# Minibinder mutations against a Streptomyces Halobacterial output domain-containing protein

The target is a Halobacterial output domain-containing protein from an unclassified Streptomyces.

Target sequence: MSAVETCAASHHARRITKALDGTSDPTPSHVEDALRGLGYLDERIHGVRRSGEKVTFVLDLRVMGGQLCLSGSTTGTRTAIEPYGASVEVDCADVRRRG

Starting binder sequence: MLKELFEKALKKEDPKLGRKLFIMIKKYLKENGLLPKNFKLDVKTFDKMSPKTQKDTLIVLQGFVMHYIESKEKKQ

Structure prediction before any mutation:
């Protein structure tokens, strides 16, 4: 993943965090709506589901040869975004990040 | 600056402004040495996209431009 993609990830992470923070007990539907409200197509938005107190999701930000993906989680008061690079064998939607 | 143009292009949903913005983003990244060599920012490919996909592409590309803008502002 290039240095400029890392910086782009920070920009998108700030946008997403701003849109998601301030909502206690977010639902998967709320997260999807917030991401769509930021202008991301549904086909970029994957794996939106509740996991305990968090809603987790994957955002495919690959564009014209880029490799940028984001793995995100939010409680509504805290949002964590982890950028990662897609590969030929692992696309954004098929990523299973095991922490 | 580019930030204002980006907001204007997306708010109006004008295809002519969207295409202009794409070209300006590409030029901006190239002139500032920020364009990764694996990126194929091709105007013909952009023109073939639906208006919905064009808007999405510009939104994703916004982050690349914001990196430069933030760098300049921090020098001040």
């Amino acid at each position: 993943m290039s240095a400029v993609e890392t910086c782009a990830a920070s920009h998108h992470a700030r946008r997403i965090t701003k849109a998601l923070d301030g909502t206690s007990d977010p639902t998967p539907s709320h997260v999807e709506d917030a991401l769509r409200g930021l202008g991301y197509l549904d086909e970029r938005i994957h794996g939106v589901r509740r996991s305990g107190e968090k809603v987790t999701f994957v955002l495919d930000l690959r564009v014209m040869g880029g490799q940028l993906c984001l793995s995100g989680s939010t409680t509504g008061t805290r949002t964590a975004i982890e950028p990662y690079g897609a590969s030929v064998e692992v696309d954004c939607a098929d990523v299973r990040r095991r922490g | 600056m580019l930030k204002e143009l980006f907001e204007k292009a997306l708010k109006k949903e004008d295809p002519k402004l969207g295409r202009k913005l794409f070209i300006m983003i590409k030029k901006y990244l190239k002139e500032n040495g920020l364009l990764p060599k694996n990126f194929k920012l091709d105007v013909k490919t952009f023109d073939k996209m639906s208006p919905k996909t064009q808007k999405d592409t510009l939104i994703v590309l916004q982050g690349f431009v914001m990196h430069y803008i933030e760098s300049k502002e921090k020098k001040q």

All structures are computed, and every effect on binding reflects how a prediction model rates the interface, not a measurement.

## T to K at position 45

Binder T45, in helix 3, rests against target M64. With lysine here, predicted binding is unchanged, and the parent sequence stays. K45 only grazes M64, suggesting that this contact contributes little.

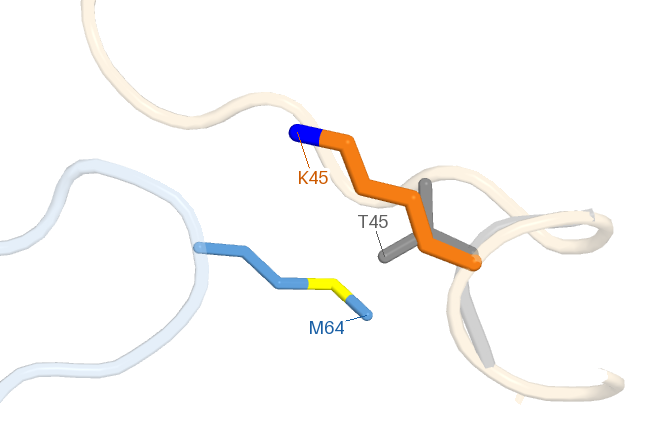
T to K at position 45 near target M64, with the old side chain gray, the new one orange and target residues blue. Throughout, dashed lines are the polar contacts of just the one model drawn; some don't hold up in repeat predictions, and the text doesn't count them.

## N to T at position 38, F to M at 39, L to V at 61 and H to G at 67

In the binder loop, N38 hydrogen-bonds to the target G65 backbone, and F39 lies against target E5 and G66. In helix 4, L61 contacts target V63 and H67 contacts target C7.

The design is superior by the score and becomes the parent sequence. T38 and V61 keep their contacts, M39 retains G66, and G67 makes little contact. Binder Q62 and E70 gain hydrogen bonds to target H11, which may explain the improvement, though no single mutation can be credited.

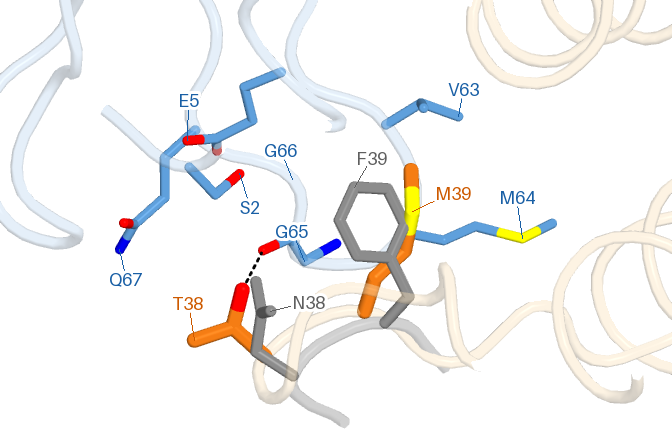
F to M at position 39 and N to T at 38, with target E5, G65 and G66.

## K to E at position 40, L to E at 41, E to D at 70 and S to A at 71

Binder K40 forms a backbone hydrogen bond with target M64, against which binder L41 packs. Binder E70 bonds to target H11 and R14, while S71 brushes target C7.

Predicted binding is sharply reduced, no reliable complex emerges, and the mutations are dropped. Placing charge against nonpolar M64 or shortening the acid that reaches R14 could be responsible.

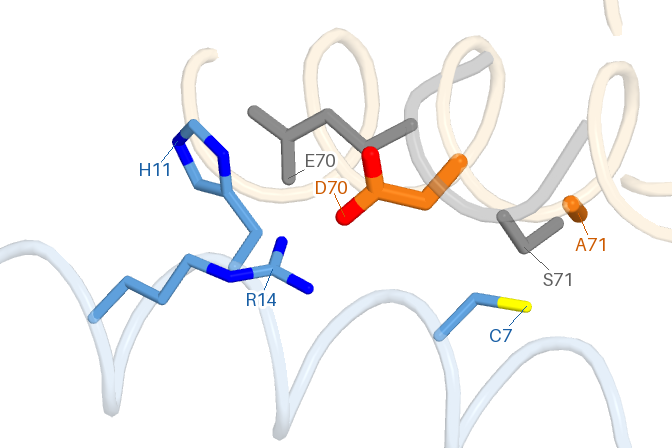
E to D at position 70 and S to A at 71, overlaid on the parent pose with target C7, H11 and R14.

## K to F at position 40, M to Y at 49, K to F at 52 and V to H at 60

Binder K40 bonds to the target M64 backbone, M49 grazes M64, and K52 leans on target L41. Binder V60 sits against target R44, L61 and V63, with a backbone hydrogen bond to H12.

This design scores below the parent sequence and is discarded. F40 keeps the backbone bond and Y49 packs against M64, but F52 largely leaves target L41. H60 hydrogen-bonds to R44 instead of H12, and binder D56 loses its bond to the target L41 backbone. A polar ring may fit poorly in this partly aliphatic site.

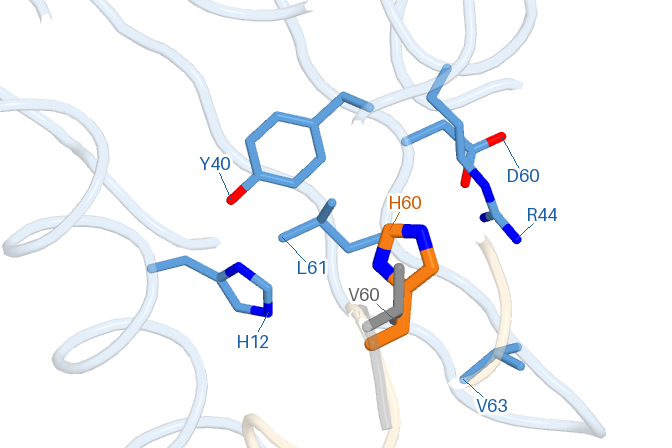
V to H at position 60, with target H12, Y40, R44, L61 and V63.

## M to R at position 39 and D to E at 42

Binder M39 covers target G66, and D42 lies at the edge of target M64. The calculation strongly disfavors the pair and finds no dependable pose, so the parent sequence stands. Arginine may be ill suited to covering a glycine loop, although its effect is not isolated.

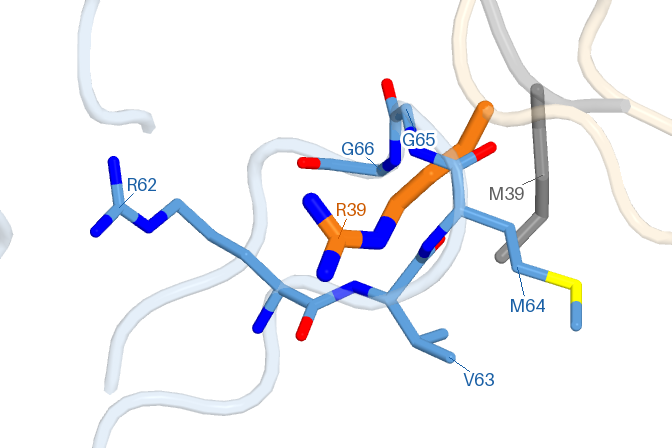
M to R at position 39, overlaid on the parent pose with target M64, G65 and G66.

## T to N at position 38 and D to E at 47

Binder T38 hydrogen-bonds to the target G65 backbone, while D47 has no persistent target contact. The design scores level with the parent sequence and is not adopted. N38 makes the same bond and E47 stays off the interface, so either small polar residue appears adequate at 38 here.

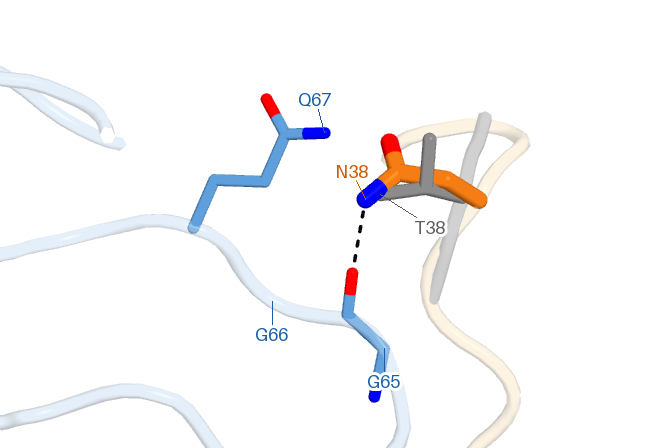
T to N at position 38, with target G65, G66 and Q67.

## G to H at position 18 and F to Y at 64

Binder G18 is off the interface, whereas F64 lies against V4, E5 and A8 of a target helix. The result is expected to be a stronger binder and becomes the parent sequence. Y64 keeps all three contacts, and H18 makes none. The contacts do not explain the gain.

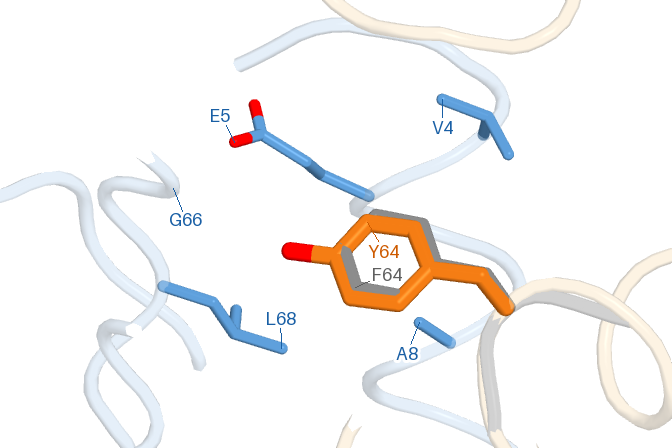
F to Y at position 64, with target V4, E5 and A8.

## L to E at position 34, Q to Y at 62 and Y to F at 64

Binder L34 contacts target V4, Q62 hydrogen-bonds to target H11, and Y64 covers target V4, E5 and A8. This combination is far inferior by the score and is set aside. F64 retains its packing, but E34 scarcely reaches V4 and Y62 has no stable partner. Losing both a nonpolar contact and a hydrogen bond probably contributes.

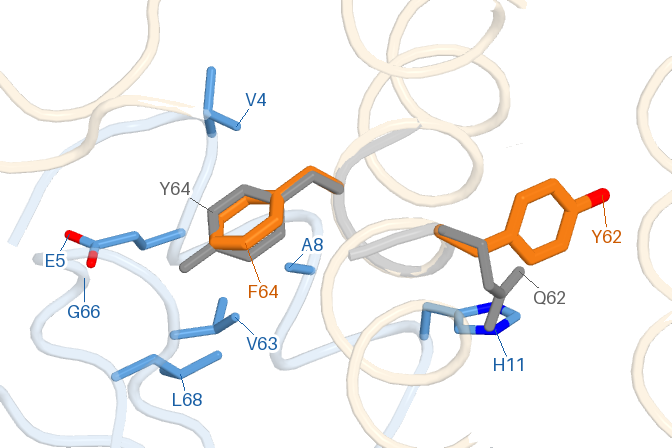
Y to F at position 64 and Q to Y at 62, with target V4, E5, A8 and H11.

## K to R at position 52

Binder K52 rests on target L41. Arginine leaves predicted binding unchanged and is not retained. It makes the same contact, plausibly because both side chains offer a long aliphatic stem.

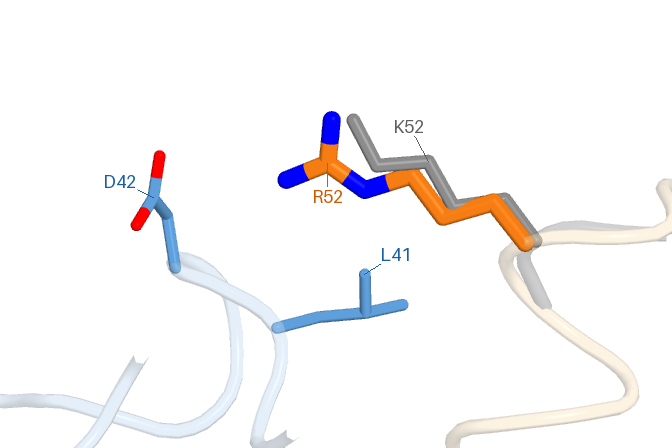
K to R at position 52, with target L41 and D42.

## L to H at position 34, M to K at 39, T to K at 53 and Q to E at 62

Binder L34, M39 and Q62 engage target V4, G66 and H11, respectively, and T53 skims target L41. The design scores far below the parent sequence, which is kept.

The pose shifts, and H34 and K39 disengage from the target. K53 packs against target L41, and E62 keeps the H11 bond while adding a salt bridge to target R15. These gains apparently cannot offset the lost loop packing.

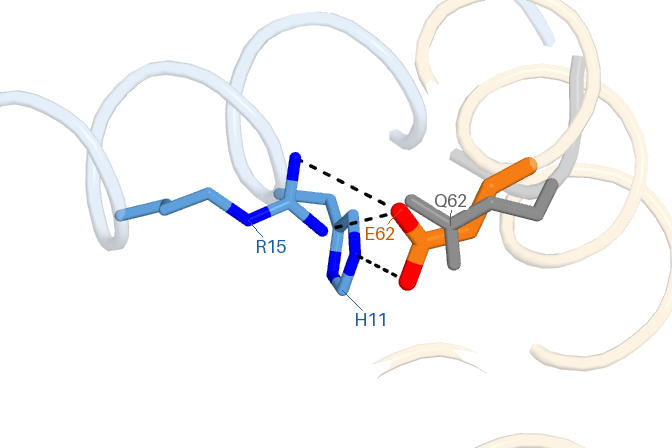
Q to E at position 62, with target H11 and R15.

## I to L at position 59

Binder I59, in helix 4, contacts target G39 and Y40. The calculation favors leucine, and the mutation is carried forward. L59 keeps both contacts, while binder M39 reaches target G65, Q62 packs against target H11, and Y64 hydrogen-bonds to target E5. Moving the side-chain branch away from the backbone may let the helix seat better.

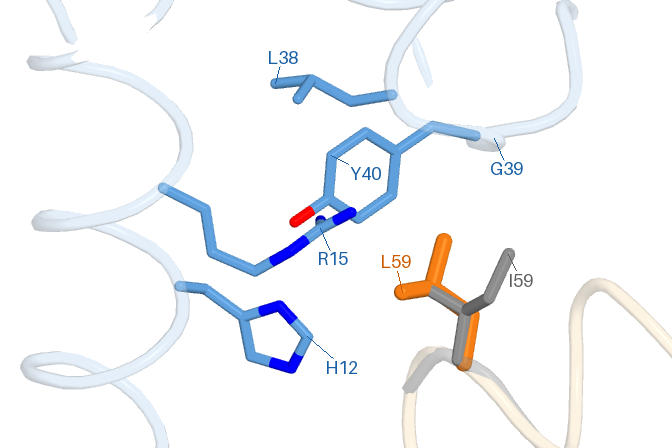
I to L at position 59, with target H12, G39 and Y40.

## K to R at position 52, V to I at 60, K to A at 74 and K to N at 75

Binder K52 contacts target L41, and V60 contacts target H12, R44, L61 and V63. Neither K74 nor K75 holds a target contact.

Predicted binding is improved, giving a new parent sequence. R52 adds a salt bridge to target E43, I60 keeps the valine's contacts, and binder T57 now meets target V63. Isoleucine may fill its site better, but the mutations' contributions are not separated.

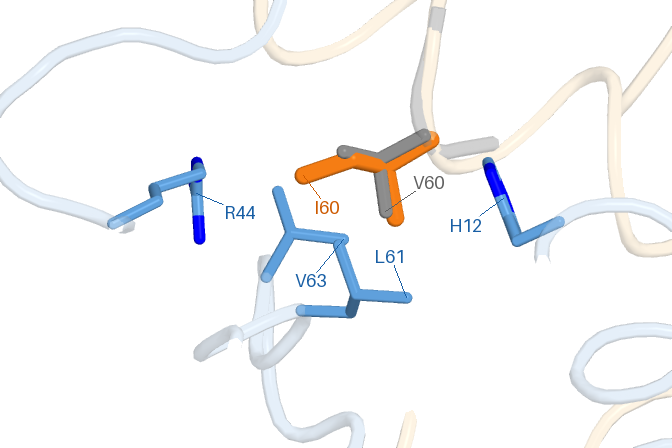
V to I at position 60, with target H12, R44, L61 and V63.

## L to K at position 5 and T to A at 57

Binder L5 lies in helix 1, off the interface, and T57 packs against target V63. The design is expected to be a weaker binder and is dropped. A57 hardly reaches V63, a plausible cause, though K5 could also disturb the binder's fold.

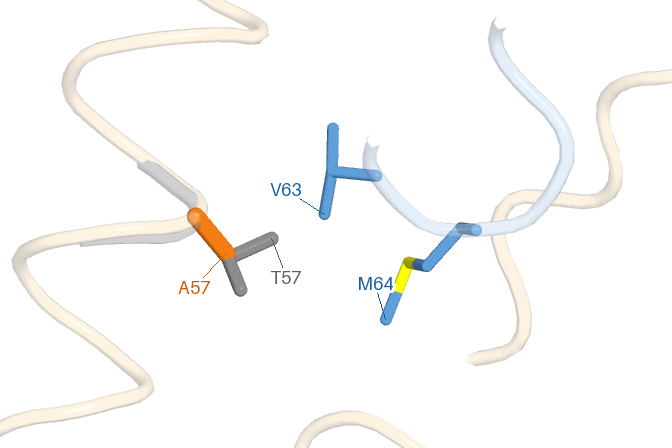
T to A at position 57, with target V63 and M64.

## R to K at position 52, D to E at 56 and S to H at 71

Binder R52 contacts target L41 and E43, D56 contacts target L41 and forms a salt bridge with R44, and S71 brushes target C7. This design scores above the parent sequence and replaces it.

K52 gives up the E43 salt bridge. E56 keeps the bridge to R44, reaches target Y40 and hydrogen-bonds to the target L41 backbone, while H71 packs against C7. The longer reach at 56 and 71 may account for the gain.

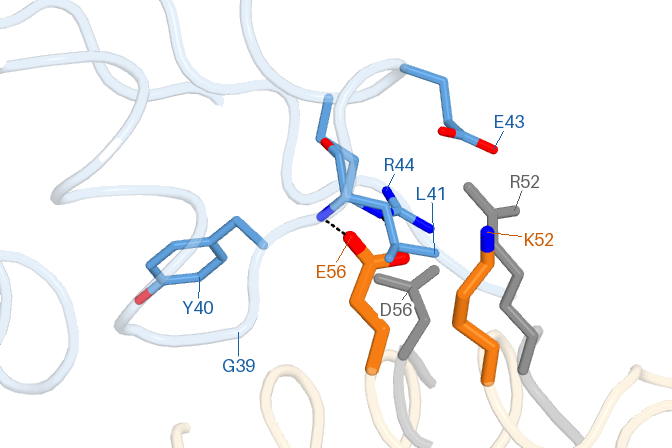
D to E at position 56 and R to K at 52, with target Y40, L41, E43 and R44.

## T to N at position 38, L to I at 59 and Q to K at 62

Binder T38 bonds to the target G65 backbone, L59 contacts target H12, G39 and Y40, and Q62 bonds to target H11. Predicted binding is greatly reduced, and none of the mutations is kept.

N38 loses the backbone bond, and I59 retains only G39. K62 still bonds to H11 but brings positive charge near target R15. Repulsion and poorer packing may both contribute.

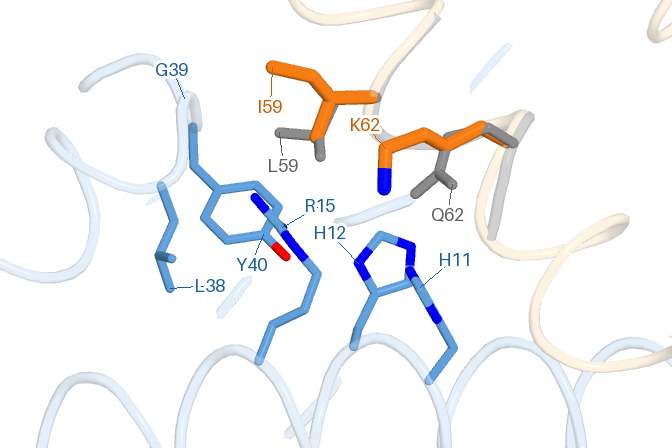
L to I at position 59 and Q to K at 62, with target H11, H12, R15, G39 and Y40.

## F to E at position 22 and M to H at 66

Binder F22, in helix 2, lies against target M64, and M66 lies against target H11. The pair is heavily disfavored by the calculation, yields no credible pose and is discarded. Both mutations replace nonpolar packing residues with polar ones, which may disrupt the interface or the fold.

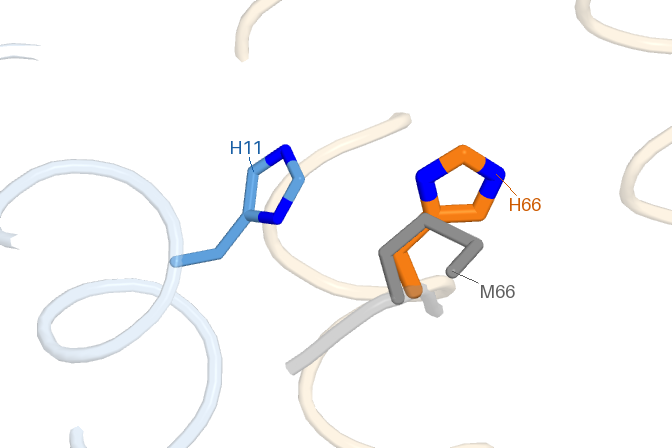
M to H at position 66, with target H11.

## L to Q at position 34

Binder L34 contacts target V4. With glutamine, the design is inferior by the score, so leucine stays. Q34 still touches V4, but contacts with target S2, H12 and E5 are lost elsewhere. Together with the glutamate and histidine designs, this suggests that V4 needs a nonpolar partner.

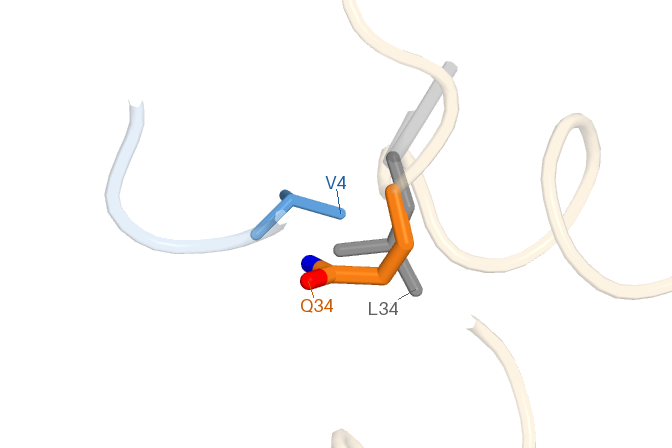
L to Q at position 34, with target V4.

## M to S at position 39

Binder M39 spans target G65 and G66. Serine is expected to give a much weaker binder and is rejected. S39 leaves both glycines and only grazes target M64. Since the arginine and lysine designs also fare poorly, this site probably needs both size and nonpolar character.

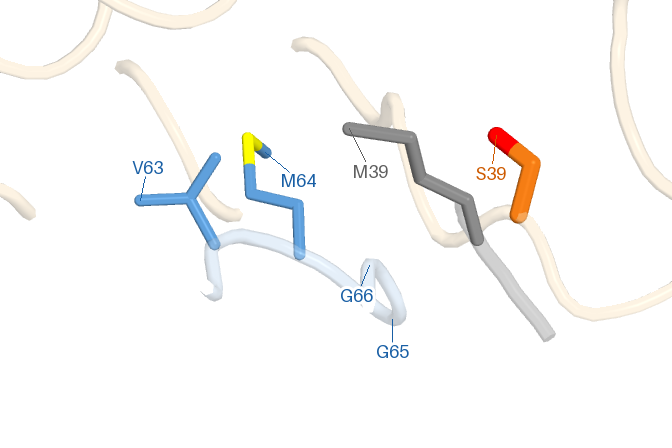
M to S at position 39, with target M64, G65 and G66.

## T to S at position 53

Binder T53 makes marginal contact with target L41. The serine design scores about the same, and the parent sequence is retained. S53 is equally peripheral, so the threonine methyl group seems dispensable.

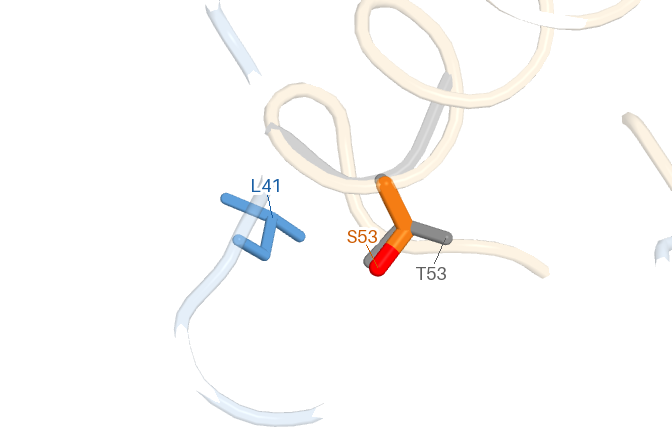
T to S at position 53, with target L41.

## Final design and target preferences

The best design overall is the one that introduces E56 and H71. It scores far above the starting binder and has a confidently predicted interface.

Final binder sequence: MLKELFEKALKKEDPKLHRKLFIMIKKYLKENGLLPKTMKLDVKTFDKMSPKTQKETLLIVQGYVMGYIEHKEANQ

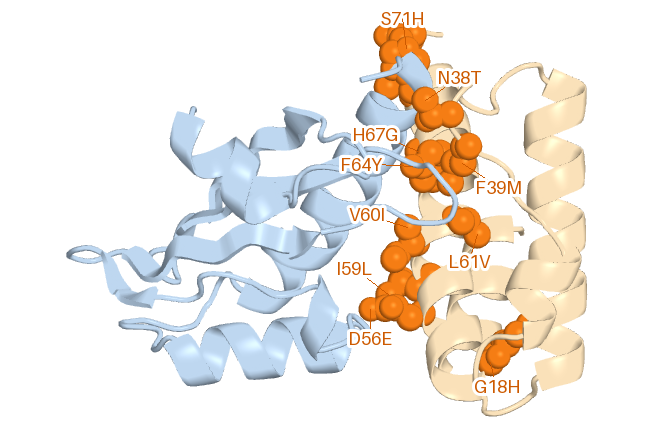
The final complex, with the target pale blue, the binder pale orange and side chains that differ from the start as orange spheres.

The predictions favor a binder whose loop and helix 4 together carry the interface. In the loop, they favor leucine at 34 against target V4, methionine at 39 over target G65 and G66, and backbone-directed hydrogen bonds from 38 and 40. The best designs also keep nonpolar binder F22 and L41 against target M64.

In helix 4, single-mutation evidence supports leucine over isoleucine at 59. Evidence from combined mutations favors glutamate at 56 for target R44, threonine at 57 and isoleucine at 60 for target V63, and tyrosine at 64 for target V4, E5 and A8. Binder Q62, M66 and E70 engage target H11, E70 also pairs with target R14, and H71 covers target C7. Positions 45, 52 and 53 tolerate the single mutations tested.

The predictions most clearly disfavor polar replacements at 34 and 39. Less certainly, they argue against acids facing target M64, histidine at 60 or 66, and replacing Q62, including with a positive charge near target R15.